Universal stress proteins help many bacteria cope with adverse conditions. The target here is one from Nocardioides, or possibly a single domain of it, and the binder is a nanobody. Every structure and every change in binding described below is a computed prediction; none of these proteins was made or tested in the laboratory.

Target, universal stress protein: MTILCAYIPGPLGQQVLDESVAEAQRRDTSLTVLNTTRGDTAVDEHFLSAEQADHLKSQLTDQGLEVTVRNHVAKGRISDEIVDQAQELAAELIVIGVRHRTPVGKFLLGSTAQEVILDATCPVLTVKTARQTT

Starting nanobody: QVQLVESGGGLVQPGGSLRLSCAASGFSIKNGIMGWYRQAPGKQRELVARFVYLFGTDYADSVKGRFTISGDNAKNTVYLQMNSLKPEDTAVYYCNADKGLFRARRDGYDYWGQGTQVTVSS

Predicted structure:
């Protein structure tokens, strides 16, 4: 069994990863970090370089986790790739980030998050990347 | 144990620039989410900028295009370059390290500096 982390490089993605690690440790299970891009441009800022992928794997392995890092190009919707990977891996949980959009206090789900929540066949944990107010 | 020490605050005229520094010890800045927060009198502490080594940055809307966060791994130091300063930027600026990857095993995953005052006076 594995937890599937739908990862995007950057501080927001790191917050999603942090929650995925906590769940993997609590459940004593492996972690799969999935970065999915459309890849239809020559340069996609969300695509993981080999250095980035190696760094993630090293950090997570140093914490005693069994980790796989996957870097996938979606053939269609990014949400379809996430759901398909979760089914292929028999994932017990998908962890995905959502942006908190304020000032009007409304919480907005992006289309990818909405589609994953509706289409997933396992539980989905959403991570709000709201401002930190320690 | 993690320590964060800010420096570089001061008094500056509107339109001026300052560079804040956050020297980290007991922790490699490559291994966490580094951030700058600020708190004006009577207001809540708010995020200004965050930095993750190799993976990128984000910024509060109010500072985009004016402020730049960066890191120097050799000095284990994070910087906030503040340009085009405005009176509303007046606040105590705090450095933050979020070691969330370790939170399941340890107390206290967030570490804060003591803060440095930035005053933009007309």
């Amino acid at each position: 069994m594995t937890i599937l982390c739908a990862y995007i490089p950057g501080p927001l993605g790191q917050q999603v990863l942090d929650e995925s690690v906590a769940e993997a440790q609590r459940r004593d299970t492996s972690l799969t970090v999935l970065n999915t891009t459309r890849g239809d441009t020559a340069v996609d800022e969300h695509f993981l370089s080999a250095e980035q992928a190696d760094h993630l794997k090293s950090q997570l392995t140093d914490q005693g986790l069994e980790v796989t890092v996957r870097n996938h190009v979606a053939k269609g919707r990014i949400s379809d790739e996430i759901v398909d990977q979760a089914q292929e891996l028999a994932a017990e949980l998908i962890v995905i980030g959502v942006r908190h959009r304020t000032p009007v206090g409304k919480f907005l789900l992006g289309s990818t998050a909405q589609e994953v929540i509706l289409d997933a066949t396992c539980p989905v944990l959403t991570v709000k990347t709201a401002r930190q107010t320690t | 144990q993690v320590q964060l020490v800010e420096s570089g605050g001061g008094l500056v005229q509107p339109g001026g620039s300052l560079r804040l520094s956050c020297a980290a010890s007991g922790f490699s800045i490559k291994n966490g989410i580094m951030g700058w927060y600020r708190q004006a009198p009577g207001k809540q502490r708010e995020l200004v900028a965050r930095f993750v080594y190799l993976f990128g940055t984000d910024y509060a809307d109010s500072v985009k295009g004016r402020f730049t966060i960066s890191g120097d791994n050799a000095k284990n130091t994070v910087y906030l370059q503040m340009n085009s300063l405005k009176p509303e930027d007046t606040a105590v600026y705090y450095c933050n390290a979020d070691k969330g990857l370790f939170r399941a095993r340890r107390d206290g995953y967030d570490y804060w500096g003591q803060g440095t005052q930035v005053t933009v006076s007309s």

Residues are numbered sequentially along each chain shown, not by an antibody scheme.

The starting design was modelled against two target helices and the loops beside them, using mainly its second and third binding loops, CDR2 and CDR3. In CDR2, Phe55 sat deepest in the contact, touching the target's Tyr7, Pro9, Gln52, His55 and Leu56, while its backbone hydrogen-bonded to the backbone of Gly10. Next to it, Leu54 lay against Glu51 and His55, and its backbone hydrogen-bonded to Gln52. Tyr53 also touched His55. Arg50, Val52 and Asp58 of the binder all met the target's Pro11, and Arg50 added a hydrogen bond to Gln15.

CDR3 covered the neighboring stretch. Leu101 rested on Leu17, Asp18 and Val21, Phe102 on Gln63, and Ala104 on Gln25. Asp98 of the binder lay close to the target's Asp18, a pairing of like charges. From CDR1, Ile33 contributed a contact with Gln14. This design was the first template.

### Leu54His + Arg105His

The first candidate replaced Leu54 in CDR2 and Arg105 in CDR3 with histidine, and together the substitutions were predicted to diminish binding greatly. The template was kept. Leu54 had been in contact with the target's Glu51 and His55, whereas Arg105 had come near only Gln25, and only marginally. The model could not place the altered complex reliably, so no new contacts can be described for either histidine. One possible reason is that a polar ring replaced a greasy side chain at position 54, but the pair was never separated, and Arg105His may have contributed.

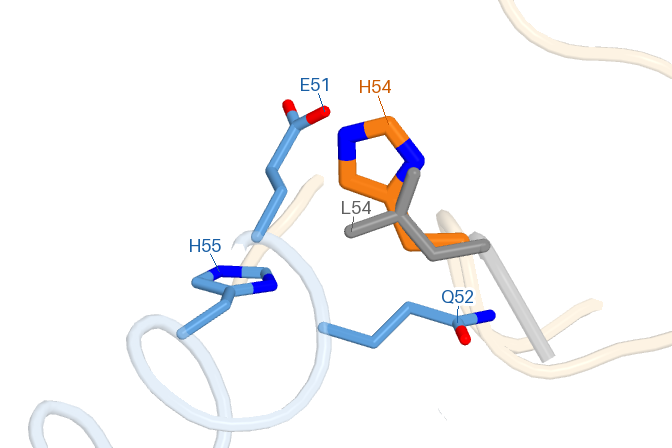
Close-up of Leu54His, with the target residues Glu51, Gln52 and His55; the old side chain is gray, the new one orange and the target's residues blue. Throughout, dashed lines are the polar contacts of just the one model drawn; the description keeps to bonds found in a majority of the models.

### Arg50Asn

This candidate changed Arg50 in CDR2 to asparagine. It was predicted to diminish binding, and the template remained in place. Arginine had rested on the target's Pro11 and hydrogen-bonded to Gln15. Asparagine kept the contact with Pro11 but lost the hydrogen bond. Nearby, Val52 of the binder gained a contact with Gln14, which evidently did not make up the difference. The likely explanation is that asparagine, shorter and uncharged, could not replace arginine's polar reach to Gln15.

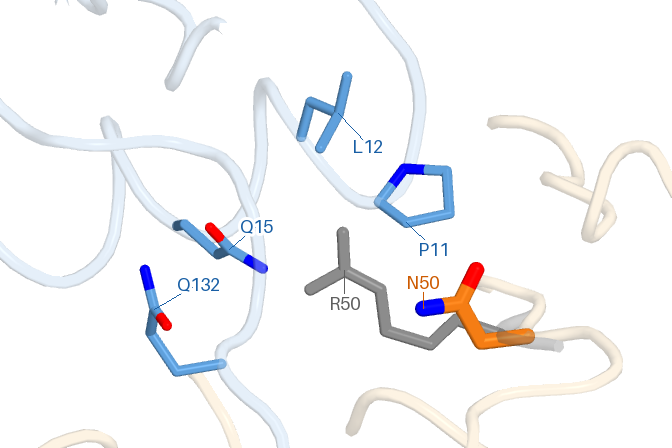
Close-up of Arg50Asn, with the target residues Pro11, Leu12, Gln15 and Gln132.

### Leu101Phe + Ala104Ser

Here two CDR3 residues changed together, Leu101 to phenylalanine and Ala104 to serine. The pair was predicted to boost binding, and this candidate became the new template. Leu101 had touched Leu17, Asp18 and Val21 on the target. Phe101 kept Leu17 and Val21, gave up Asp18, and extended to Gln59, Leu60 and Gln63 on the other helix. Ser104, by contrast, lost the contact that Ala104 had made with Gln25. The larger aromatic side chain may have helped by covering more of the surface, though this candidate alone cannot divide the credit between the two substitutions.

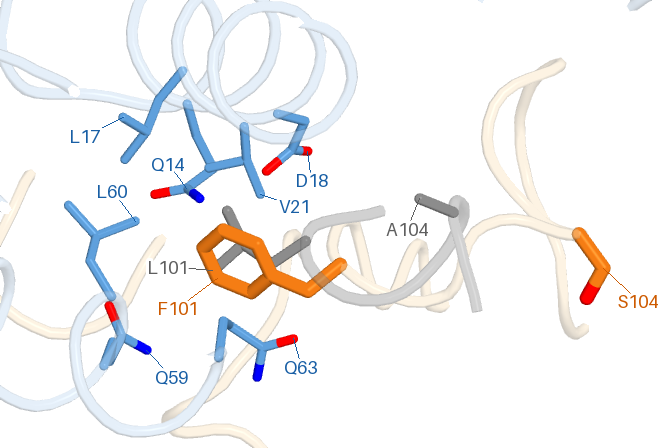
Close-up of Leu101Phe + Ala104Ser, with the target residues Gln14, Leu17, Asp18, Val21, Gln59, Leu60 and Gln63.

### Gly100Leu + Phe101Ser

The next candidate put leucine at position 100 and serine at position 101, both in CDR3. Binding was predicted to diminish, so the template did not change. Gly100 had only grazed the target's Asp18; Leu100 lay firmly against it. Phe101, however, had spanned Leu17, Val21, Gln59, Leu60 and Gln63, and Ser101 kept no more than a marginal contact with Gln63. The binder also shifted in the model, with Val52 gaining Gln14 and Phe102 gaining Gln63. Serine is small and polar, so the loss of nonpolar coverage at position 101 is a plausible cause, but the effect of Leu100 was not isolated.

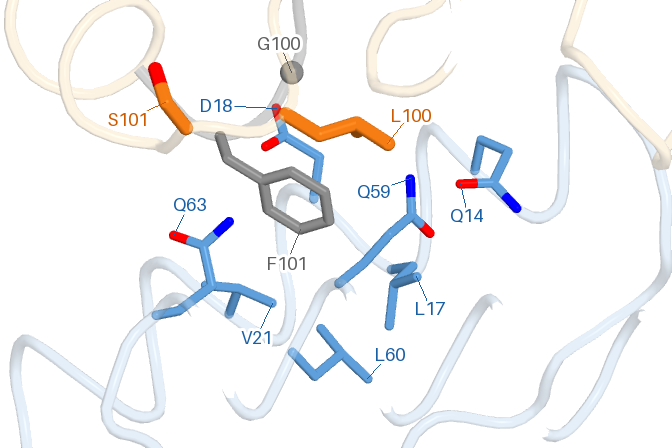
Close-up of Gly100Leu + Phe101Ser, with the target residues Gln14, Leu17, Asp18, Val21, Gln59, Leu60 and Gln63.

### Leu54Phe

Position 54 in CDR2 was revisited, this time with phenylalanine as the only substitution. It was predicted to boost binding by a large margin, and the candidate was taken forward as the template. The direct contacts were the same before and after: both side chains met the target's Glu51, Gln52 and His55, and the residue's backbone hydrogen-bonded to Gln52 in each case. Elsewhere, Val52 gained a contact with Gln14, and the backbone of Phe101 gained a hydrogen bond to Asp18. Phenylalanine's larger nonpolar surface may fill this site better than leucine's, although the contacts by themselves do not account for so large a gain.

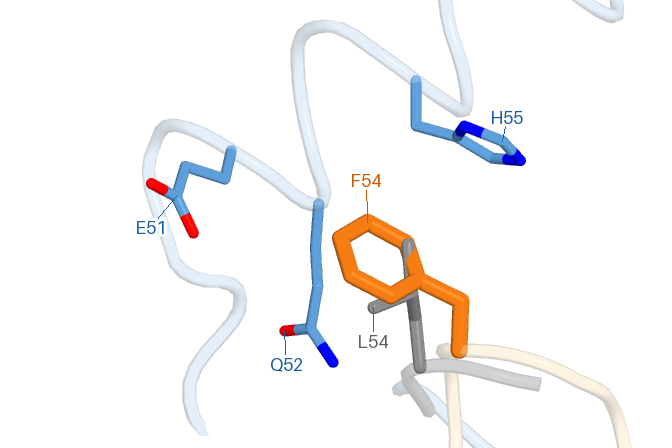
Close-up of Leu54Phe, with the target residues Glu51, Gln52 and His55.

### Asp58Gln

This candidate exchanged Asp58, in CDR2, for glutamine. It was predicted to diminish binding severely, and the template stood. Asp58 had made a single recorded contact, with the target's Pro11. With glutamine there, the complex had no dependable modelled arrangement, so its contacts are unknown. Glutamine is longer and lacks aspartate's negative charge, and losing that charge may have mattered; one contact with a proline does not explain the size of the drop.

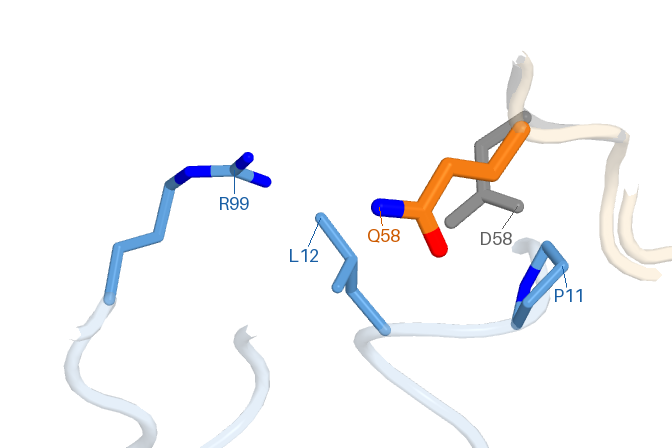
Close-up of Asp58Gln, with the variant laid onto the earlier design's pose and the target residues Pro11, Leu12 and Arg99.

### Phe101Leu

Position 101 was returned to leucine, with Ser104 and Phe54 left in place. The change was predicted to diminish binding, and the template was retained. Phe101 had touched Leu17, Val21, Gln59, Leu60 and Gln63. Leu101 kept the backbone hydrogen bond to Asp18 but made none of those side-chain contacts. This single substitution supports the view that phenylalanine itself is useful at position 101, probably because its larger nonpolar ring reaches residues on both helices.

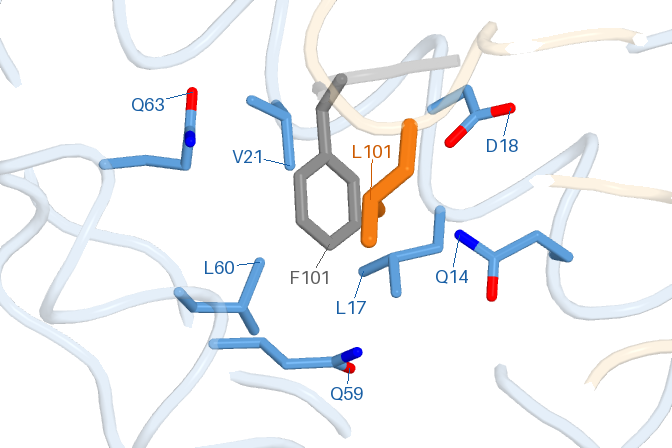
Close-up of Phe101Leu, with the target residues Gln14, Leu17, Asp18, Val21, Gln59, Leu60 and Gln63.

### Gly100Pro

The next candidate had proline in place of Gly100 in CDR3. Binding was predicted to diminish greatly, leaving the template as it was. Gly100 itself had done little, just grazing the target's Asp18, and Pro100 made no lasting contact. The neighbors changed more. Phe101 lost Leu17 and its backbone hydrogen bond to Asp18, gaining Gln14 instead; Phe102 picked up Leu17 and a backbone hydrogen bond to Asp18; and Val52 lost Gln14. Proline is much less flexible than glycine, which may have forced the loop into a less favorable arrangement.

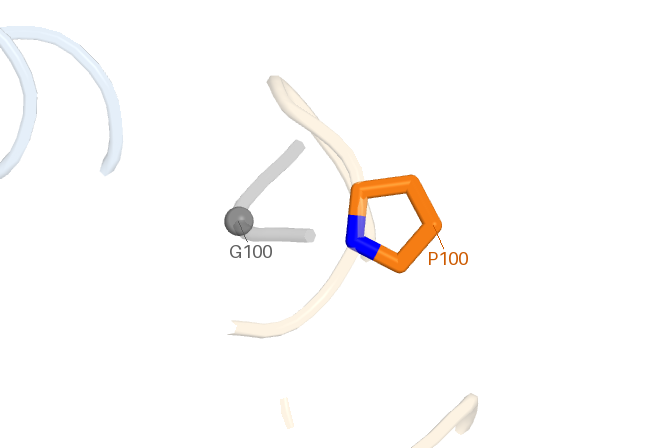
Close-up of Gly100Pro, with the old binder laid onto the new pose; no target residue is close enough to be drawn.

### Phe102Tyr

In this candidate Phe102, also in CDR3, became tyrosine. The substitution was predicted to diminish binding, and the template went unchanged. Phe102 had rested on the target's Gln59; Tyr102 made only marginal contact with Gln59 and Gln63. The adjacent Phe101 also lost its contacts with Leu17 and Gln59. Tyrosine differs from phenylalanine only by a polar hydroxyl group, so that addition probably disturbed how the two neighboring aromatic residues sat.

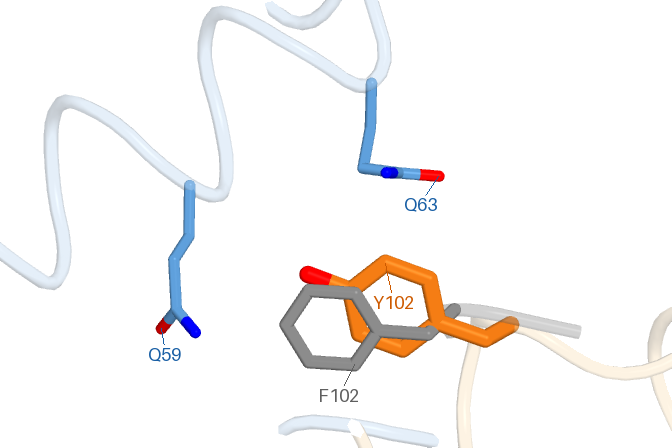
Close-up of Phe102Tyr, with the target residues Gln59 and Gln63.

### Ile33His + Arg50Trp

This candidate joined a CDR1 substitution, Ile33 to histidine, with a CDR2 substitution, Arg50 to tryptophan. Together they were predicted to diminish binding by a wide margin, and the template held. Ile33 had touched the target's Gln14, while Arg50 had combined contact with Pro11 and a hydrogen bond to Gln15. No trustworthy placement emerged for the altered complex. Tryptophan lacks arginine's positive charge, which may have counted against it, but the separate effects of the two substitutions remain unknown.

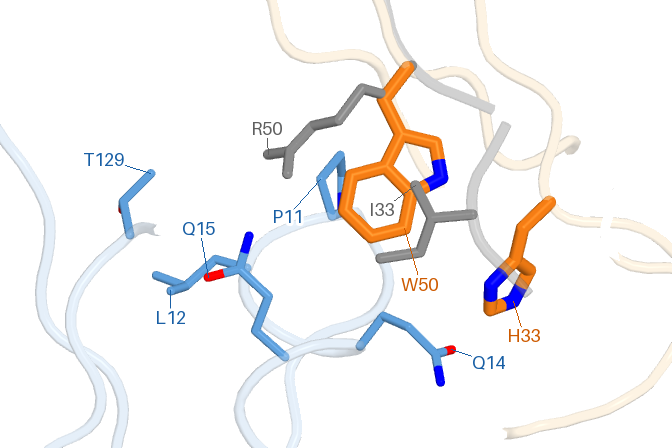
Close-up of Ile33His + Arg50Trp, with the target residues Pro11, Leu12, Gln14, Gln15 and Thr129.

### Ile33Thr + Phe55Tyr

Ile33 was next changed to threonine, together with Phe55 to tyrosine. The combination was predicted to diminish binding greatly, so the template carried on. In it, Ile33 touched Gln14, and Phe55 lay among the target's Pro9, Leu48, Gln52, His55 and Leu56, with a backbone-to-backbone hydrogen bond to Gly10. The model gave no reliable picture of what replaced these contacts. Both substitutions added a polar hydroxyl group where the binder had been nonpolar, a plausible liability, but the pair does not show which one mattered more.

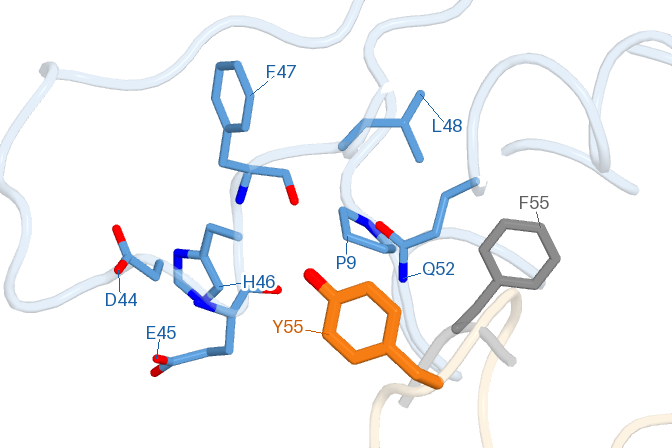
Close-up of Phe55Tyr, with the variant laid onto the earlier design's pose and the target residues Pro9, Asp44, Glu45, His46, Phe47, Leu48 and Gln52.

### Phe55Trp

Phe55 was then replaced on its own, by tryptophan. This was predicted to diminish binding severely, and the template was not replaced. Phenylalanine had met Pro9, Leu48, Gln52, His55 and Leu56 on the target; where tryptophan would sit could not be modelled with confidence. Since tryptophan is also aromatic, ring character alone was evidently not enough in the prediction. Its greater bulk may simply not fit among so many neighbors.

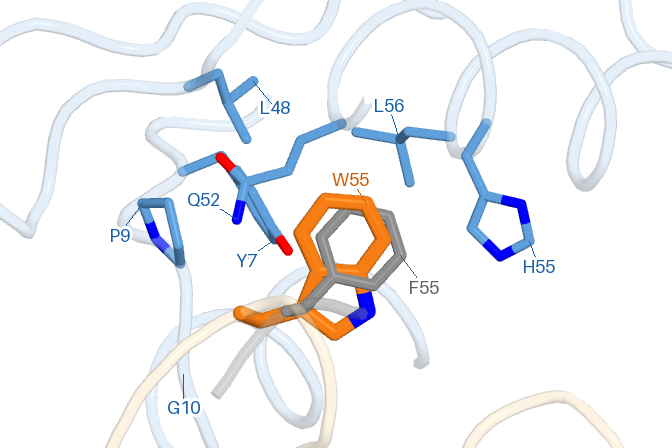
Close-up of Phe55Trp, with the target residues Tyr7, Pro9, Gly10, Leu48, Gln52, His55 and Leu56.

### Arg50Trp + Phe54Asn

Two CDR2 positions changed in this candidate, Arg50 to tryptophan and Phe54 to asparagine. Binding was predicted to diminish drastically, and the template was kept. Arg50 had supplied the Pro11 contact and the Gln15 hydrogen bond; Phe54 had covered Glu51, Gln52 and His55. Neither new residue could be positioned reliably. Asparagine is smaller and more polar than phenylalanine, and tryptophan is uncharged, so either exchange could have hurt; the result does not separate them.

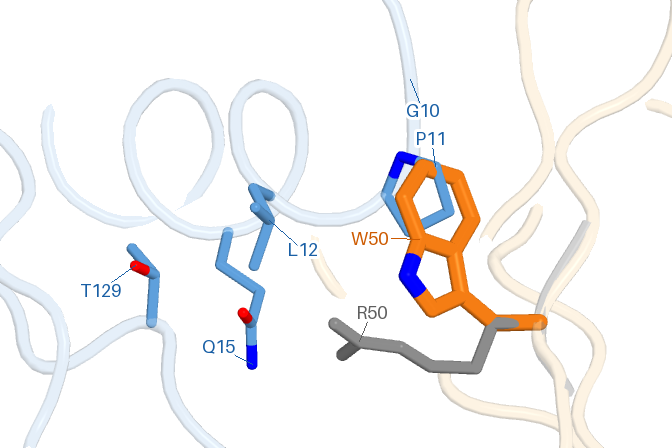
Close-up of Arg50Trp, with the variant laid onto the earlier design's pose and the target residues Gly10, Pro11, Leu12, Gln15 and Thr129.

### Asp58Asn

Asp58 was now exchanged for asparagine. The candidate was predicted to diminish binding greatly, and the template persisted. Asparagine is close to aspartate in size but has no negative charge. As with glutamine, the complex lacked a dependable modelled arrangement, and the lost contact with the target's Pro11 seems too small to explain the result. Loss of charge is the feature the two substitutions share, so it is a reasonable, unproven explanation.

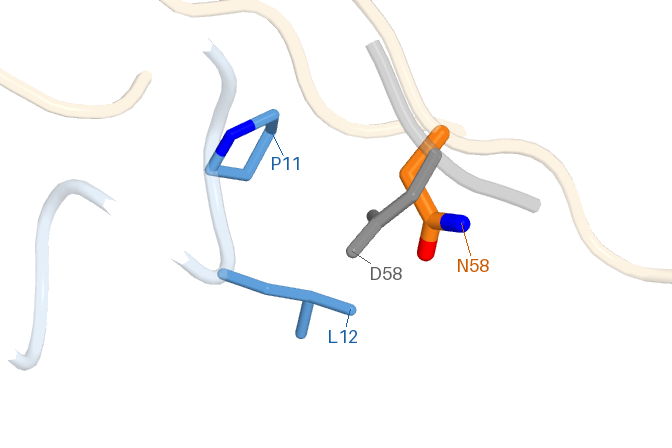
Close-up of Asp58Asn, with the target residues Pro11 and Leu12.

### Phe55Lys

At position 55, phenylalanine gave way to lysine. This was predicted to diminish binding by a large amount, with no change of template. The aromatic side chain had been surrounded by Pro9, Leu48, Gln52, His55 and Leu56, and no confident arrangement was found for lysine among them. A flexible, positively charged chain is probably a poor substitute for a nonpolar ring in such surroundings.

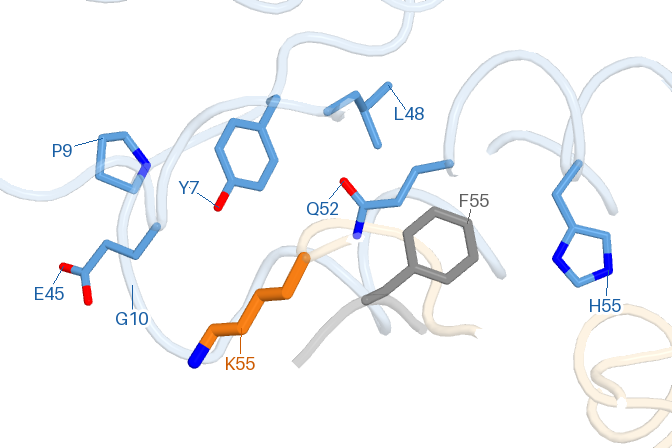
Close-up of Phe55Lys, with the target residues Tyr7, Pro9, Gly10, Glu45, Leu48, Gln52 and His55.

### Phe101Asn

The last candidate placed asparagine at position 101. It was predicted to diminish binding greatly, and the template was left standing. Phe101 had touched Leu17, Val21, Gln59, Leu60 and Gln63, with a backbone hydrogen bond to Asp18. Asn101 lay against Asp18 alone. A small polar side chain probably cannot replace the nonpolar coverage that phenylalanine gave across the two helices.

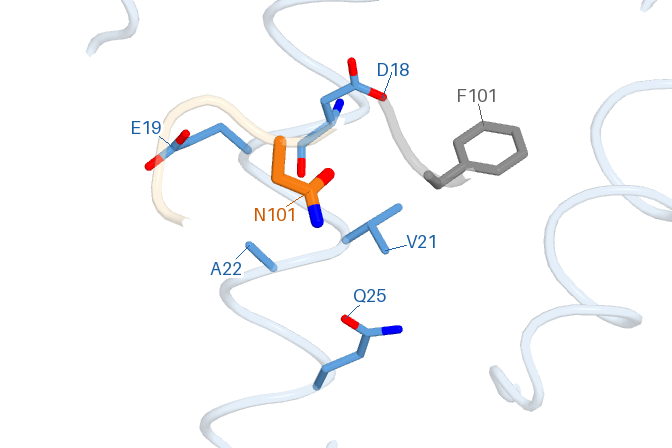
Close-up of Phe101Asn, with the old binder laid onto the new pose and the target residues Asp18, Glu19, Val21, Ala22 and Gln25.

### The best design and what the target favors

The best design was therefore the one carrying Leu54Phe, Leu101Phe and Ala104Ser, predicted to bind far more strongly than the starting nanobody.

Final nanobody: QVQLVESGGGLVQPGGSLRLSCAASGFSIKNGIMGWYRQAPGKQRELVARFVYFFGTDYADSVKGRFTISGDNAKNTVYLQMNSLKPEDTAVYYCNADKGFFRSRRDGYDYWGQGTQVTVSS

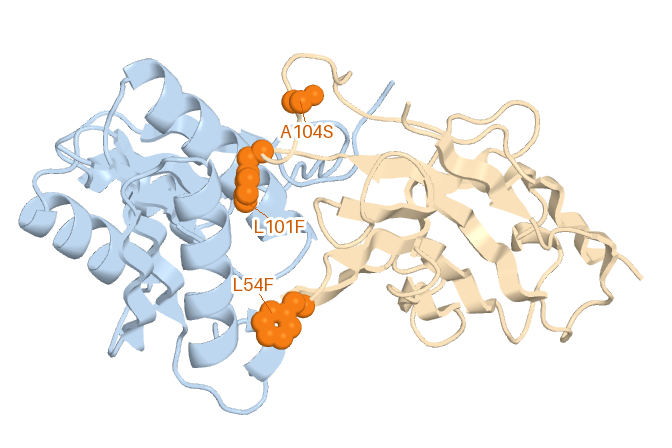
The whole final complex, with the target in pale blue, the binder in pale orange and the side chains that differ from the start shown as orange spheres.

The predictions favor a binder that sets nonpolar aromatic side chains against this target at three main positions. Position 54, facing Glu51, Gln52 and His55, favored phenylalanine over leucine; histidine and asparagine appeared there only in losing pairs. Position 55, among Pro9, Leu48, Gln52, His55 and Leu56, favored phenylalanine, with tryptophan and lysine each predicted to be far worse; tyrosine was tried only alongside another substitution. Position 101, bridging the two helices, also favored phenylalanine. Leucine and asparagine both fell short there, and serine did so in a pair.

Phenylalanine was likewise preferred to tyrosine at position 102. At position 50, the predictions favor keeping arginine for its contact with Pro11 and hydrogen bond to Gln15: asparagine was worse, and tryptophan lost in both pairs that included it. Position 58 favored aspartate over its uncharged relatives, for reasons the contacts leave unclear.

Glycine is the safer choice at position 100, since proline was far worse and leucine was tested only beside a damaging change. Ile33, which touches Gln14, is best kept, though its substitutions were never tested alone. The value of Ala104Ser is also unresolved. Asp98, close to the target's Asp18, was never varied, so whether relieving that like-charge pairing would help remains an open question.